# A helical minibinder against a Reduviidae cytidine deaminase

The binding site on cytidine deaminase from Reduviidae poses a problem of mixed chemistry. It consists largely of loops, where exposed backbone groups in need of hydrogen-bond partners lie among aromatic rings and small nonpolar side chains. A binder has to cover the greasy parts without leaving the polar ones buried and unpaired.

All structures and binding outcomes described here were computed, and none was measured.

Target sequence: MNNEFSFIAYNEVDKDIQHLVNESVRMMEFAYCPYSKLKVGAVIETTNGQQYTGCNVENAAYGPTICAERTAIVKAVSCGNQQLSKVAVSAEVESPHVVSPCGICRQVINEFCPKGGDVAVYLTTPKLDKVLVTSIKQLLPYGFPQ

Starting binder sequence: GKFNFREEGIFLAVARELLSQVEIQKRLGFSEEDLRKYIDQILRYVVVQPAAFLDFDAQEVLDSITEEDTEAITDYVLENL

Computed backbone of the complex, before any changes:
Amino acid sequence: MNNEFSFIAYNEVDKDIQHLVNESVRMMEFAYCPYSKLKVGAVIETTNGQQYTGCNVENAAYGPTICAERTAIVKAVSCGNQQLSKVAVSAEVESPHVVSPCGICRQVINEFCPKGGDVAVYLTTPKLDKVLVTSIKQLLPYGFPQ
Amino acid sequence: GKFNFREEGIFLAVARELLSQVEIQKRLGFSEEDLRKYIDQILRYVVVQPAAFLDFDAQEVLDSITEEDTEAITDYVLENL
Repeated sequence: MNNEFSFIAYNEVDKDIQHLVNESVRMMEFAYCPYSKLKVGAVIETTNGQQYTGCNVENAAYGPTICAERTAIVKAVSCGNQQLSKVAVSAEVESPHVVSPCGICRQVINEFCPKGGDVAVYLTTPKLDKVLVTSIKQLLPYGFPQ
Repeated sequence: GKFNFREEGIFLAVARELLSQVEIQKRLGFSEEDLRKYIDQILRYVVVQPAAFLDFDAQEVLDSITEEDTEAITDYVLENL
């Protein structure tokens, strides 16, 4: 059976991906998460090579909480870049466990997936020992057809 | 009044999101013991996400969760993987 979810050692991923992952970890410093206390950082890269960062921003009231991935994506879209190539997410859980995009964030990433393409997804922790390499199509296999 | 995690619809919303996270960990080969520890690490984060869809105070929801509630949702998630 094809296992879409496997770890690659951090030092074995491409340097471009190491940079993306490092930036997702750095973004955890800015998280506003007084309720969950779980820091999450994210970086997206658009198909034109531009990168946008985000961190989770929580709220006590319903509706306003925004995940790190969506924070990064709305920055990209508001700068005119609507096609995603890569997403890196880092969360403060015990390695080698990782946190993946939640169901809402999976749908939002998929909305901006290039037609006929995919969005690479890289998941890690601040230990930077292993990176889970997957994609939005693997995370949402029965998503809406493009 | 006293907020009841199990009777407010929040239990199922949280369980659904937990399932999506835990399934990845199971496919990575983690044991049931490890999955229980993982759920403990992410439960508060997941609770905050569903609270954003409900007209409730996130801290009030978090404060209402008992050890029995945590065990119940963990068992539910693991039974439905």

Each mutant was built on the current lead, the best design up to that point, beginning with this 81-residue minibinder. Substitutions always refer to the binder.

## Helices 1 and 2

The first mutant changed valine 48 to serine and, in simulations of the complex, was predicted to bind as favorably as the current lead. In helix 2, the valine had rested against target Glu58. The serine hydrogen-bonded to that residue and also met target Tyr62. Trading a nonpolar contact for a polar one apparently came out even, and valine stayed.

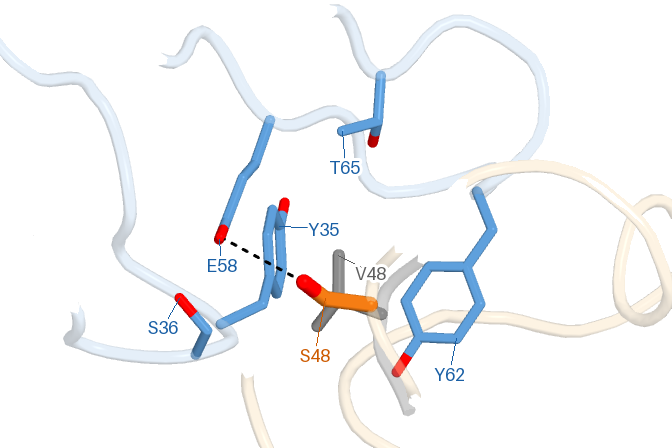
Valine 48 to serine, with the old side chain in gray, the new one in orange and target residues, including Glu58 and Tyr62, in blue. Here and below, any dashes link polar atoms that lie close in one sampled model; the discussion ignores those that don't recur across predictions.

With glutamate 17 changed to asparagine, predicted binding was unaffected. From helix 1, the glutamate had touched target Cys102 and hydrogen-bonded to the backbone of Gly103. The shorter asparagine held no stable contact, while binder Leu54 picked up target Tyr62. Either the lost contacts were worth little or the new one offset them. Glutamate was retained.

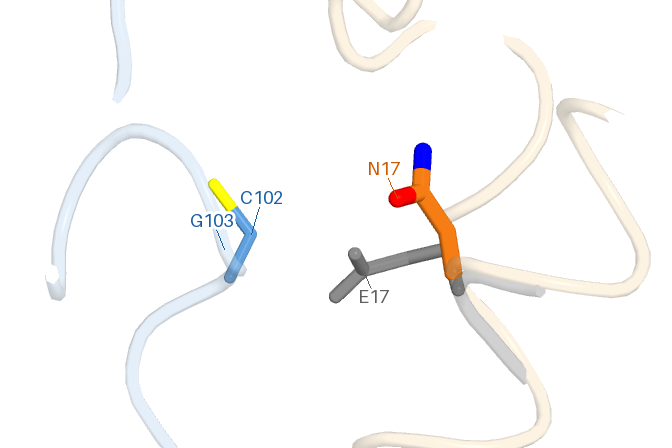
Glutamate 17 to asparagine, beside target Cys102 and Gly103.

The binder carrying serine 20 to tyrosine was computed to bind comparably to the current lead, which was kept. The serine, in helix 1, had used its backbone to hydrogen-bond with target Arg106. The tyrosine could not be placed reliably, so this result had no structural explanation.

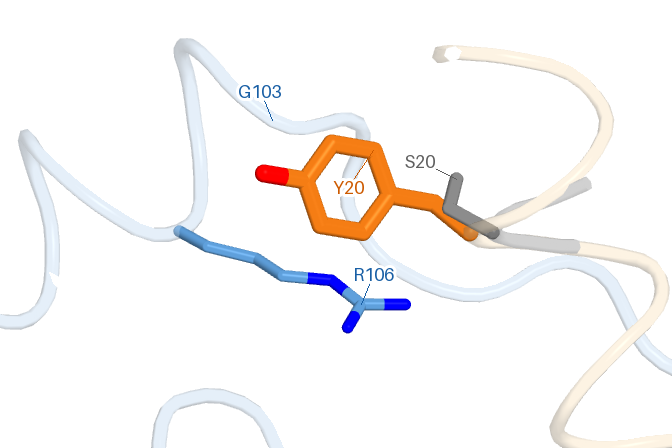
Serine 20 to tyrosine, near target Gly103 and Arg106.

## The loop after helix 2 and the helix contacts

Phenylalanine 56 to methionine was likely neutral for binding, by prediction. This loop phenylalanine had only grazed target Ala60 and Tyr62. The flexible methionine lay against Tyr62 and formed a hydrogen bond with it between the two backbones, but the closer contact brought no advantage and was not adopted.

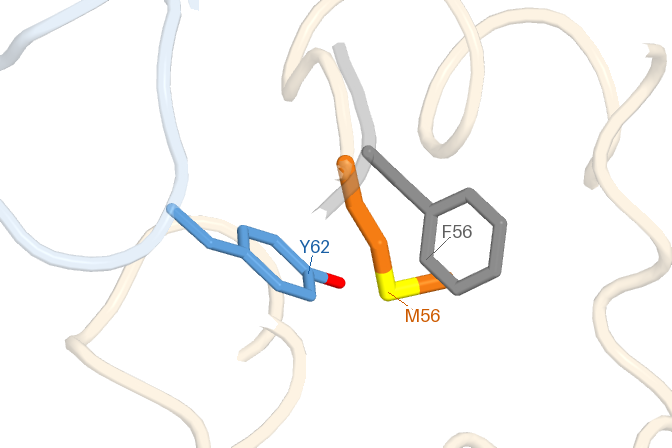
Phenylalanine 56 to methionine, beside target Tyr62.

The mutant with phenylalanine 56 to glutamate looked like a better binder in the model and became the current lead. The glutamate merely brushed target Ala60, Ala61 and Tyr62, so contacts did not explain the gain. One possibility is that a largely unburied position suited a charged side chain better than either nonpolar one.

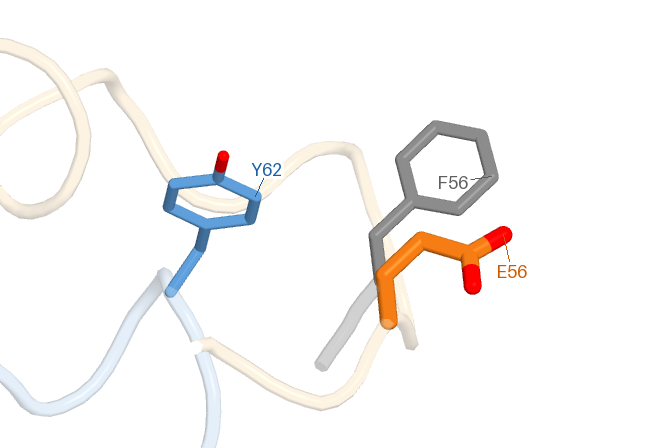
Phenylalanine 56 to glutamate, beside target Tyr62.

After glutamate 17 to tyrosine, phenylalanine 30 to tryptophan and tyrosine 38 to alanine, predicted binding was worse than that of the current lead. Binder Tyr17 kept target Cys102 but lost the hydrogen bond to Gly103, and binder Trp30 covered target Pro96 and His97 as the phenylalanine had. Binder Ala38, in helix 2, still touched His97 but had no hydroxyl for the backbone of target Val98. Contacts with target Phe5 and Tyr142 were also lost. The missing hydrogen bonds were plausible causes, though no one substitution could be blamed, and all were dropped.

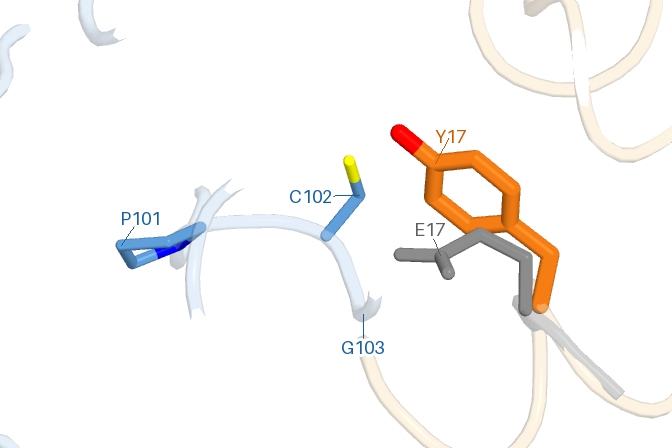
Glutamate 17 to tyrosine, with target Pro101, Cys102 and Gly103.

In simulations, the proline 50 to serine mutant was predicted to bind more favorably and took over as the current lead. The loop proline had skimmed target Tyr62, and the serine made no lasting contact. Nearby, however, binder Val48 gained target Tyr35 and Ser36. Removing the rigid ring may have let the end of helix 2 settle against the target.

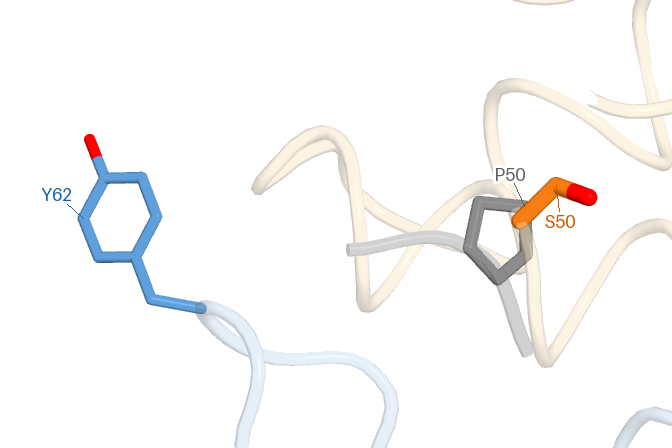
Proline 50 to serine, near target Tyr62.

Under glutamine 21 to glutamate, glutamine 41 to leucine and valine 48 to tyrosine, computed binding was far worse, and the mutant was discarded. Binder Glu21 preserved the helix 1 hydrogen bonds to target Ser100. Binder Leu41, in helix 2, lost target Val93 and Glu94, including a hydrogen bond to the Glu94 backbone. Binder Tyr48 added hydrogen bonds to target Thr65 and the Asn59 backbone. These did not rescue a combination that may have suffered from a partly buried charge, a lost polar partner or crowding.

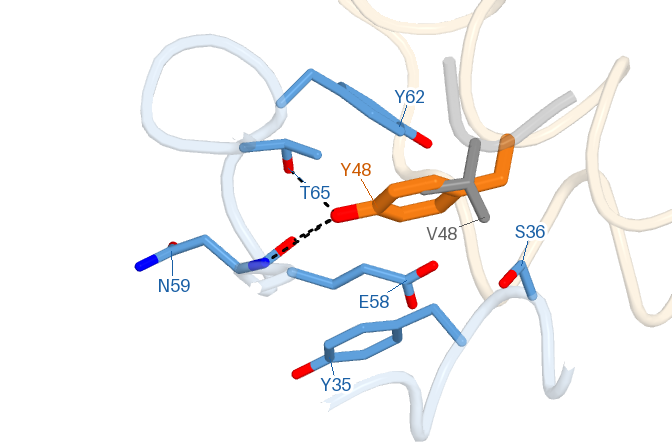
Valine 48 to tyrosine, among target Tyr35, Ser36, Glu58, Asn59, Tyr62 and Thr65.

## The surface around target Phe5, His97 and Arg106

The binder carrying serine 20 to arginine, phenylalanine 30 to arginine and phenylalanine 53 to leucine was computed to bind less favorably than the current lead and was set aside. Binder Arg20 lay against target Gly103 and the like-charged Arg106, and binder Leu53 reached target Ile104. In the loop after helix 1, binder Arg30 hydrogen-bonded to the backbone of target Pro96 but left His97. That histidine lost its hydrogen bond with binder Gln25 and gained others with binder Asp34 and Gln41. Charge repulsion or the loss of aromatic cover could have contributed.

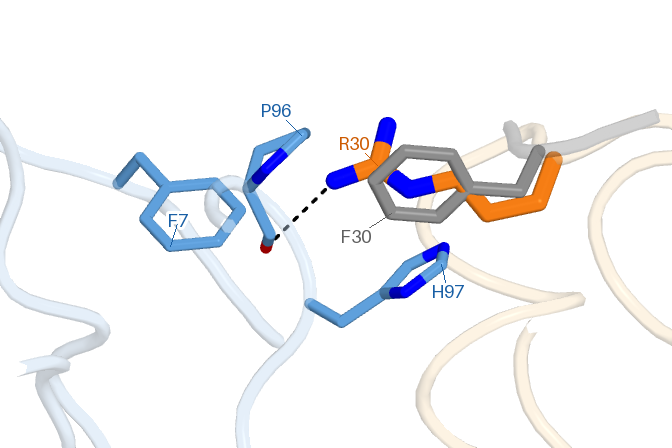
Phenylalanine 30 to arginine, with target Phe7, Pro96 and His97.

Together, arginine 27 to serine, alanine 51 to glycine and aspartate 57 to lysine were predicted to be beneficial, and this mutant became the current lead. The helix 1 arginine had contacted target Phe5 and hydrogen-bonded to Tyr142, whereas the serine only grazed Asn3 and Phe5. Binder Gly51 and Lys57, both in the loop, made faint contacts. Meanwhile binder Leu54, Ala58 and Val61 closed onto target Tyr62, and binder Arg44 no longer sat near the like-charged target Lys37. The benefit may have come from this reseating, but it could not be assigned to one substitution.

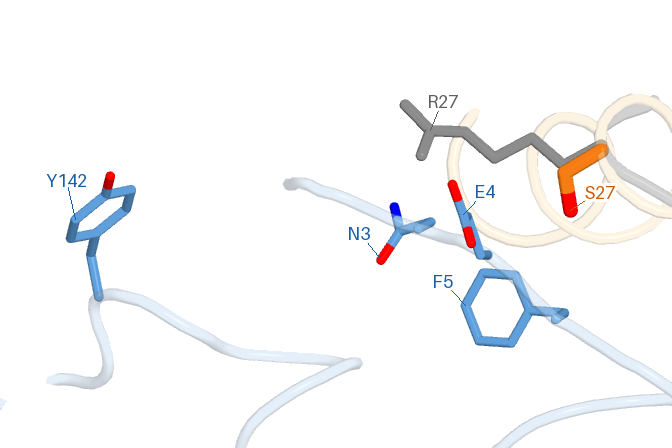
Arginine 27 to serine, with target Asn3, Glu4, Phe5 and Tyr142.

The mutant combining isoleucine 24 to leucine, serine 27 to proline and aspartate 34 to tyrosine looked like a far worse binder in the model and was not kept. Binder Ile24 had rested on target Phe5, and binder Asp34 had sat at the edge of target His97. None of the new residues could be positioned with confidence. Proline lacks a backbone amide hydrogen and could have distorted helix 1, but this remained conjecture.

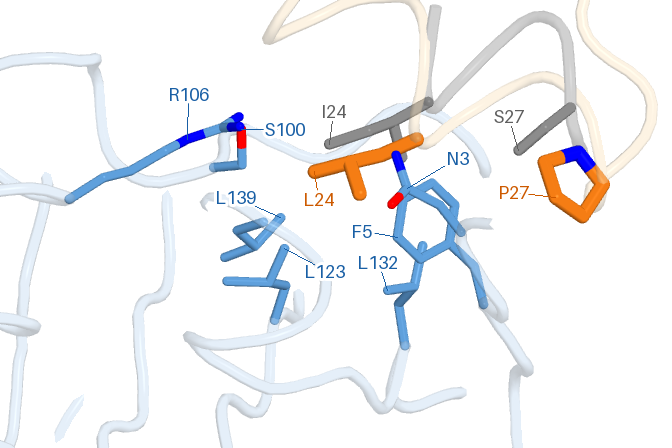
Isoleucine 24 to leucine and serine 27 to proline, with target residues including Phe5, Leu132 and Leu139.

After glutamine 21 to leucine, leucine 28 to serine and alanine 58 to asparagine, predicted binding was far worse than that of the current lead, which stood. Binder Leu21 still touched target Ser100 but could form neither of the glutamine's hydrogen bonds. Binder Leu28 had spanned target Phe5, Ser6, Phe7 and Leu132, of which the serine kept only Phe7. In helix 3, binder Asn58 exchanged a backbone hydrogen bond with target Ala60 for a bond to the Ala61 backbone, and left Tyr35. Helix 1 had given up both a polar and a nonpolar anchor, though their separate costs were unknown.

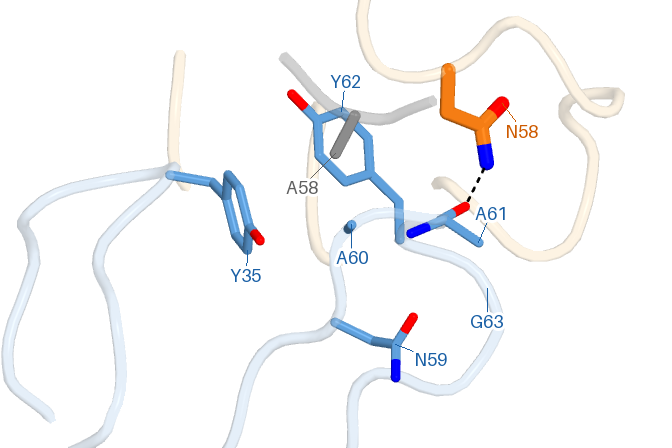
Alanine 58 to asparagine, with target Tyr35, Ala60, Ala61 and Tyr62.

In simulations, the serine 27 to leucine mutant was predicted to bind less favorably than the current lead. The leucine made fuller contact with target Phe5, but binder Glu17 lost target Cys102, binder Leu28 lost target Ser6, and binder Ala58 lost target Tyr62. Extra bulk here may have shifted the binder at the expense of other contacts. Serine stayed.

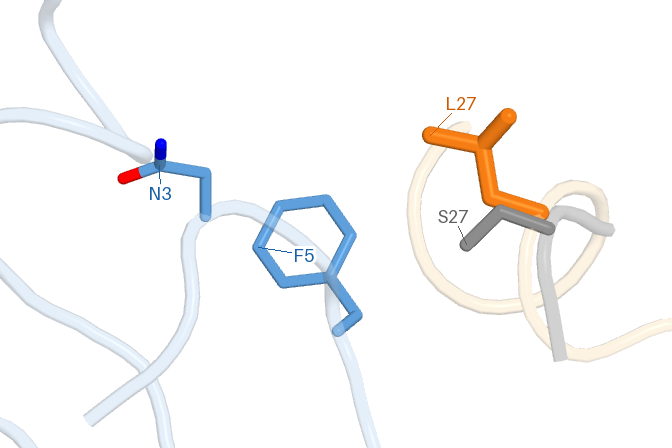
Serine 27 to leucine, beside target Asn3 and Phe5.

With tyrosine 38 changed to histidine, predicted binding was worse. The histidine kept the contact with target His97 and the hydrogen bond to the Val98 backbone, and added Val93. Binder Lys37 even gained a salt bridge with target Glu94. However, binder Gln25 lost its hold on His97, and binder Leu28 left target Ser6. The longer tyrosine, which was retained, may have supported the surrounding network better.

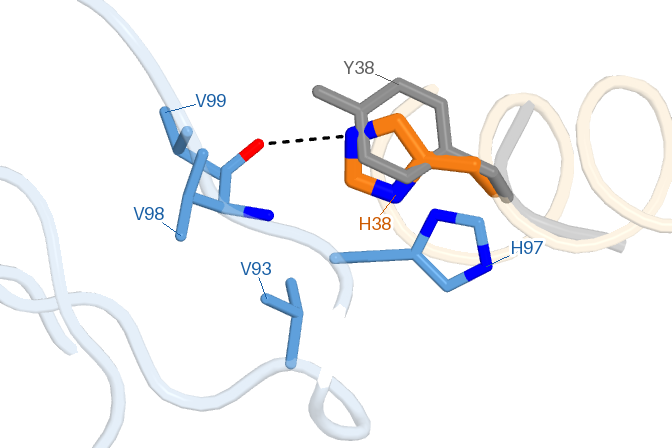
Tyrosine 38 to histidine, with target Val93, His97, Val98 and Val99.

Computationally, the binder carrying serine 20 to glutamate compared unfavorably with the current lead and was dropped. The serine had lightly touched target Arg106. The glutamate brushed that arginine, Cys102 and Gly103 without forming a salt bridge. These contacts did not explain the loss, although an unpaired charge near the interface could have been costly.

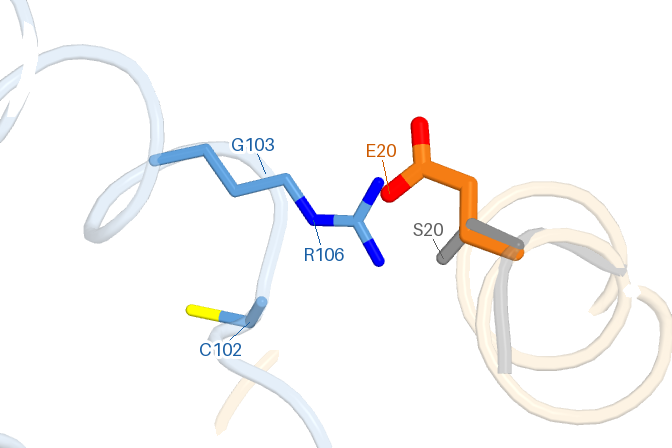
Serine 20 to glutamate, near target Cys102, Gly103 and Arg106.

## The loop facing target Tyr62

Lysine 57 to aspartate, a return to the starting residue, was predicted to be neutral, so lysine remained. The lysine had grazed target Ala60 and Tyr62, and the aspartate grazed only Ala60. This suggested that the charge mattered little, and that the earlier joint gain owed more to binder Ser27, Gly51 or both.

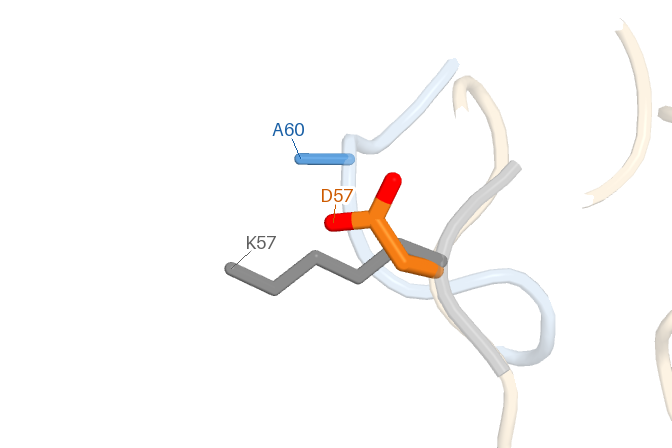
Lysine 57 to aspartate, near target Ala60.

The mutant with isoleucine 10 to valine, glutamine 49 to asparagine and alanine 52 to valine looked like a better binder in the model and became the current lead. Binder Val10, in helix 1, just reached target Tyr62, and binder Asn49 remained a light contact near target Thr65 and Cys67. Binder Val52 sat against Tyr62, which the alanine had only skimmed. Binder Ser50 and the backbone of binder Val47 gained hydrogen bonds to Tyr62, and binder Phe53 met target Gly63, while binder Glu17 left target Cys102. A closer wrap around the tyrosine was a plausible cause, with the credit shared among the substitutions.

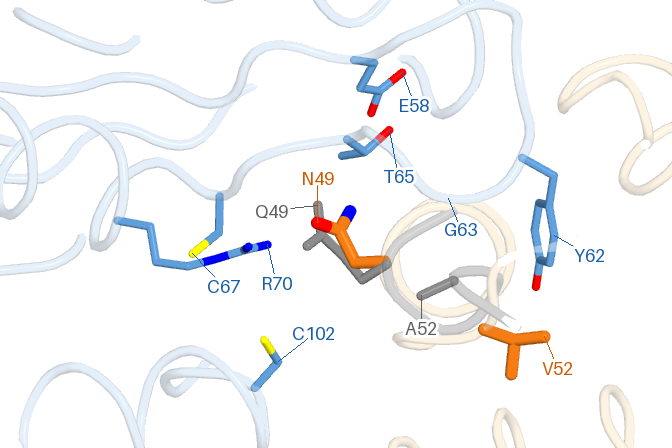
Glutamine 49 to asparagine and alanine 52 to valine, with target residues including Glu58, Tyr62, Thr65 and Cys67.

After lysine 57 to arginine, predicted binding was worse than that of the current lead, and lysine was kept. The lysine had brushed target Ala60, Ala61 and Tyr62, but the arginine reached only Ala60. Binder Ser50 and Val52 lost Tyr62, and binder Phe53 lost target Gly63. Since the charge was unchanged, and aspartate had been tolerated earlier, the bulky guanidinium group may have unsettled the loop.

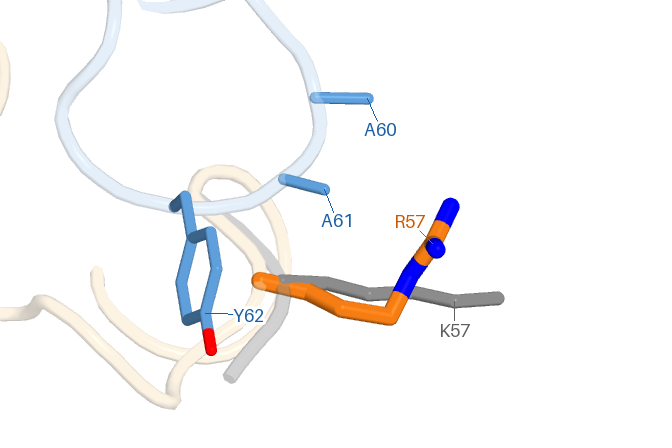
Lysine 57 to arginine, with target Ala60, Ala61 and Tyr62.

From simulations, the leucine 54 to methionine mutant was expected to bind less favorably and was not carried forward. The leucine had lain against target Tyr62, with their backbones hydrogen-bonded. Methionine lost both interactions and touched target Gly63 instead, while binder Phe53 left target Pro64. New contacts from binder Val47 and Ala58 did not compensate. The branched leucine probably held the loop in register better.

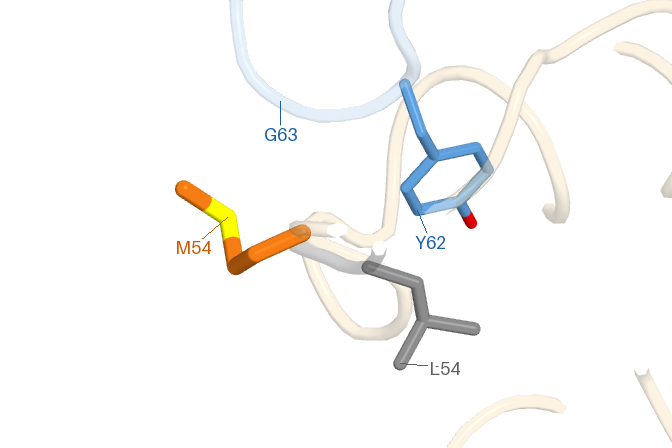
Leucine 54 to methionine, beside target Tyr62 and Gly63.

## What the predictions favor at this site

The best design carried Val10, Ser27, Asn49, Ser50, Gly51, Val52, Glu56 and Lys57 as its changes from the start. It was predicted to bind far better than the starting design, with a confidently modelled interface.

Final binder sequence: GKFNFREEGVFLAVARELLSQVEIQKSLGFSEEDLRKYIDQILRYVVVNSGVFLDEKAQEVLDSITEEDTEAITDYVLENL

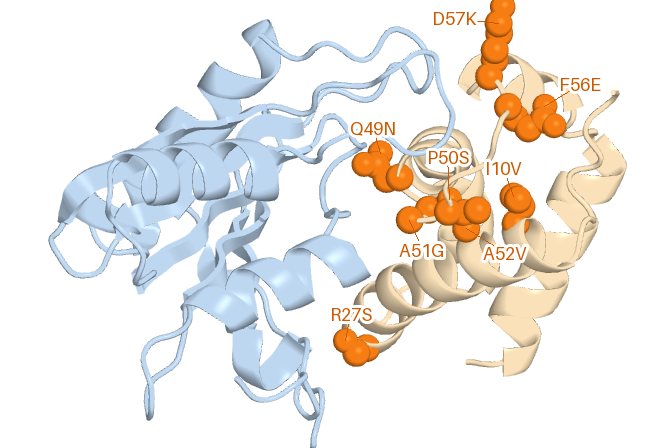
The final complex, with the target in pale blue, the binder in pale orange and side chains that differ from the start as orange spheres.

The predictions favored a binder that surrounded target Tyr62. Binder Val52, Leu54, Ala58 and Val61 supplied aliphatic contacts, while Ser50 and the backbones of Val47, Leu54 and Glu56 supplied hydrogen bonds. Serine did better than proline at position 50, and glutamate better than a nonpolar side chain at 56.

Elsewhere, the favored design paired polar side chains with the target's backbone: binder Gln21 with Ser100, Gln25 and Tyr38 with Val98, Gln41 with Glu94, and Arg44 with Tyr35. Nonpolar binder residues covered the rest, with Ile24 and Leu28 on the target Phe5 patch, Phe30 on target Pro96 and His97, and Tyr45 on target Leu38 and Val40. Most of these were changed only in combination or not at all, so their individual importance was less certain.

The single substitutions predicted to be worth avoiding were glutamate at binder position 20, leucine at 27, histidine at 38, methionine at 54 and arginine at 57. Combinations that removed the hydrogen bonds of Gln21 or Gln41, shrank Leu28 or put proline at 27 fared far worse. A new local contact was often no help, and the predictions generally favored side chains that left the neighboring contacts, especially those around target Tyr62, in place.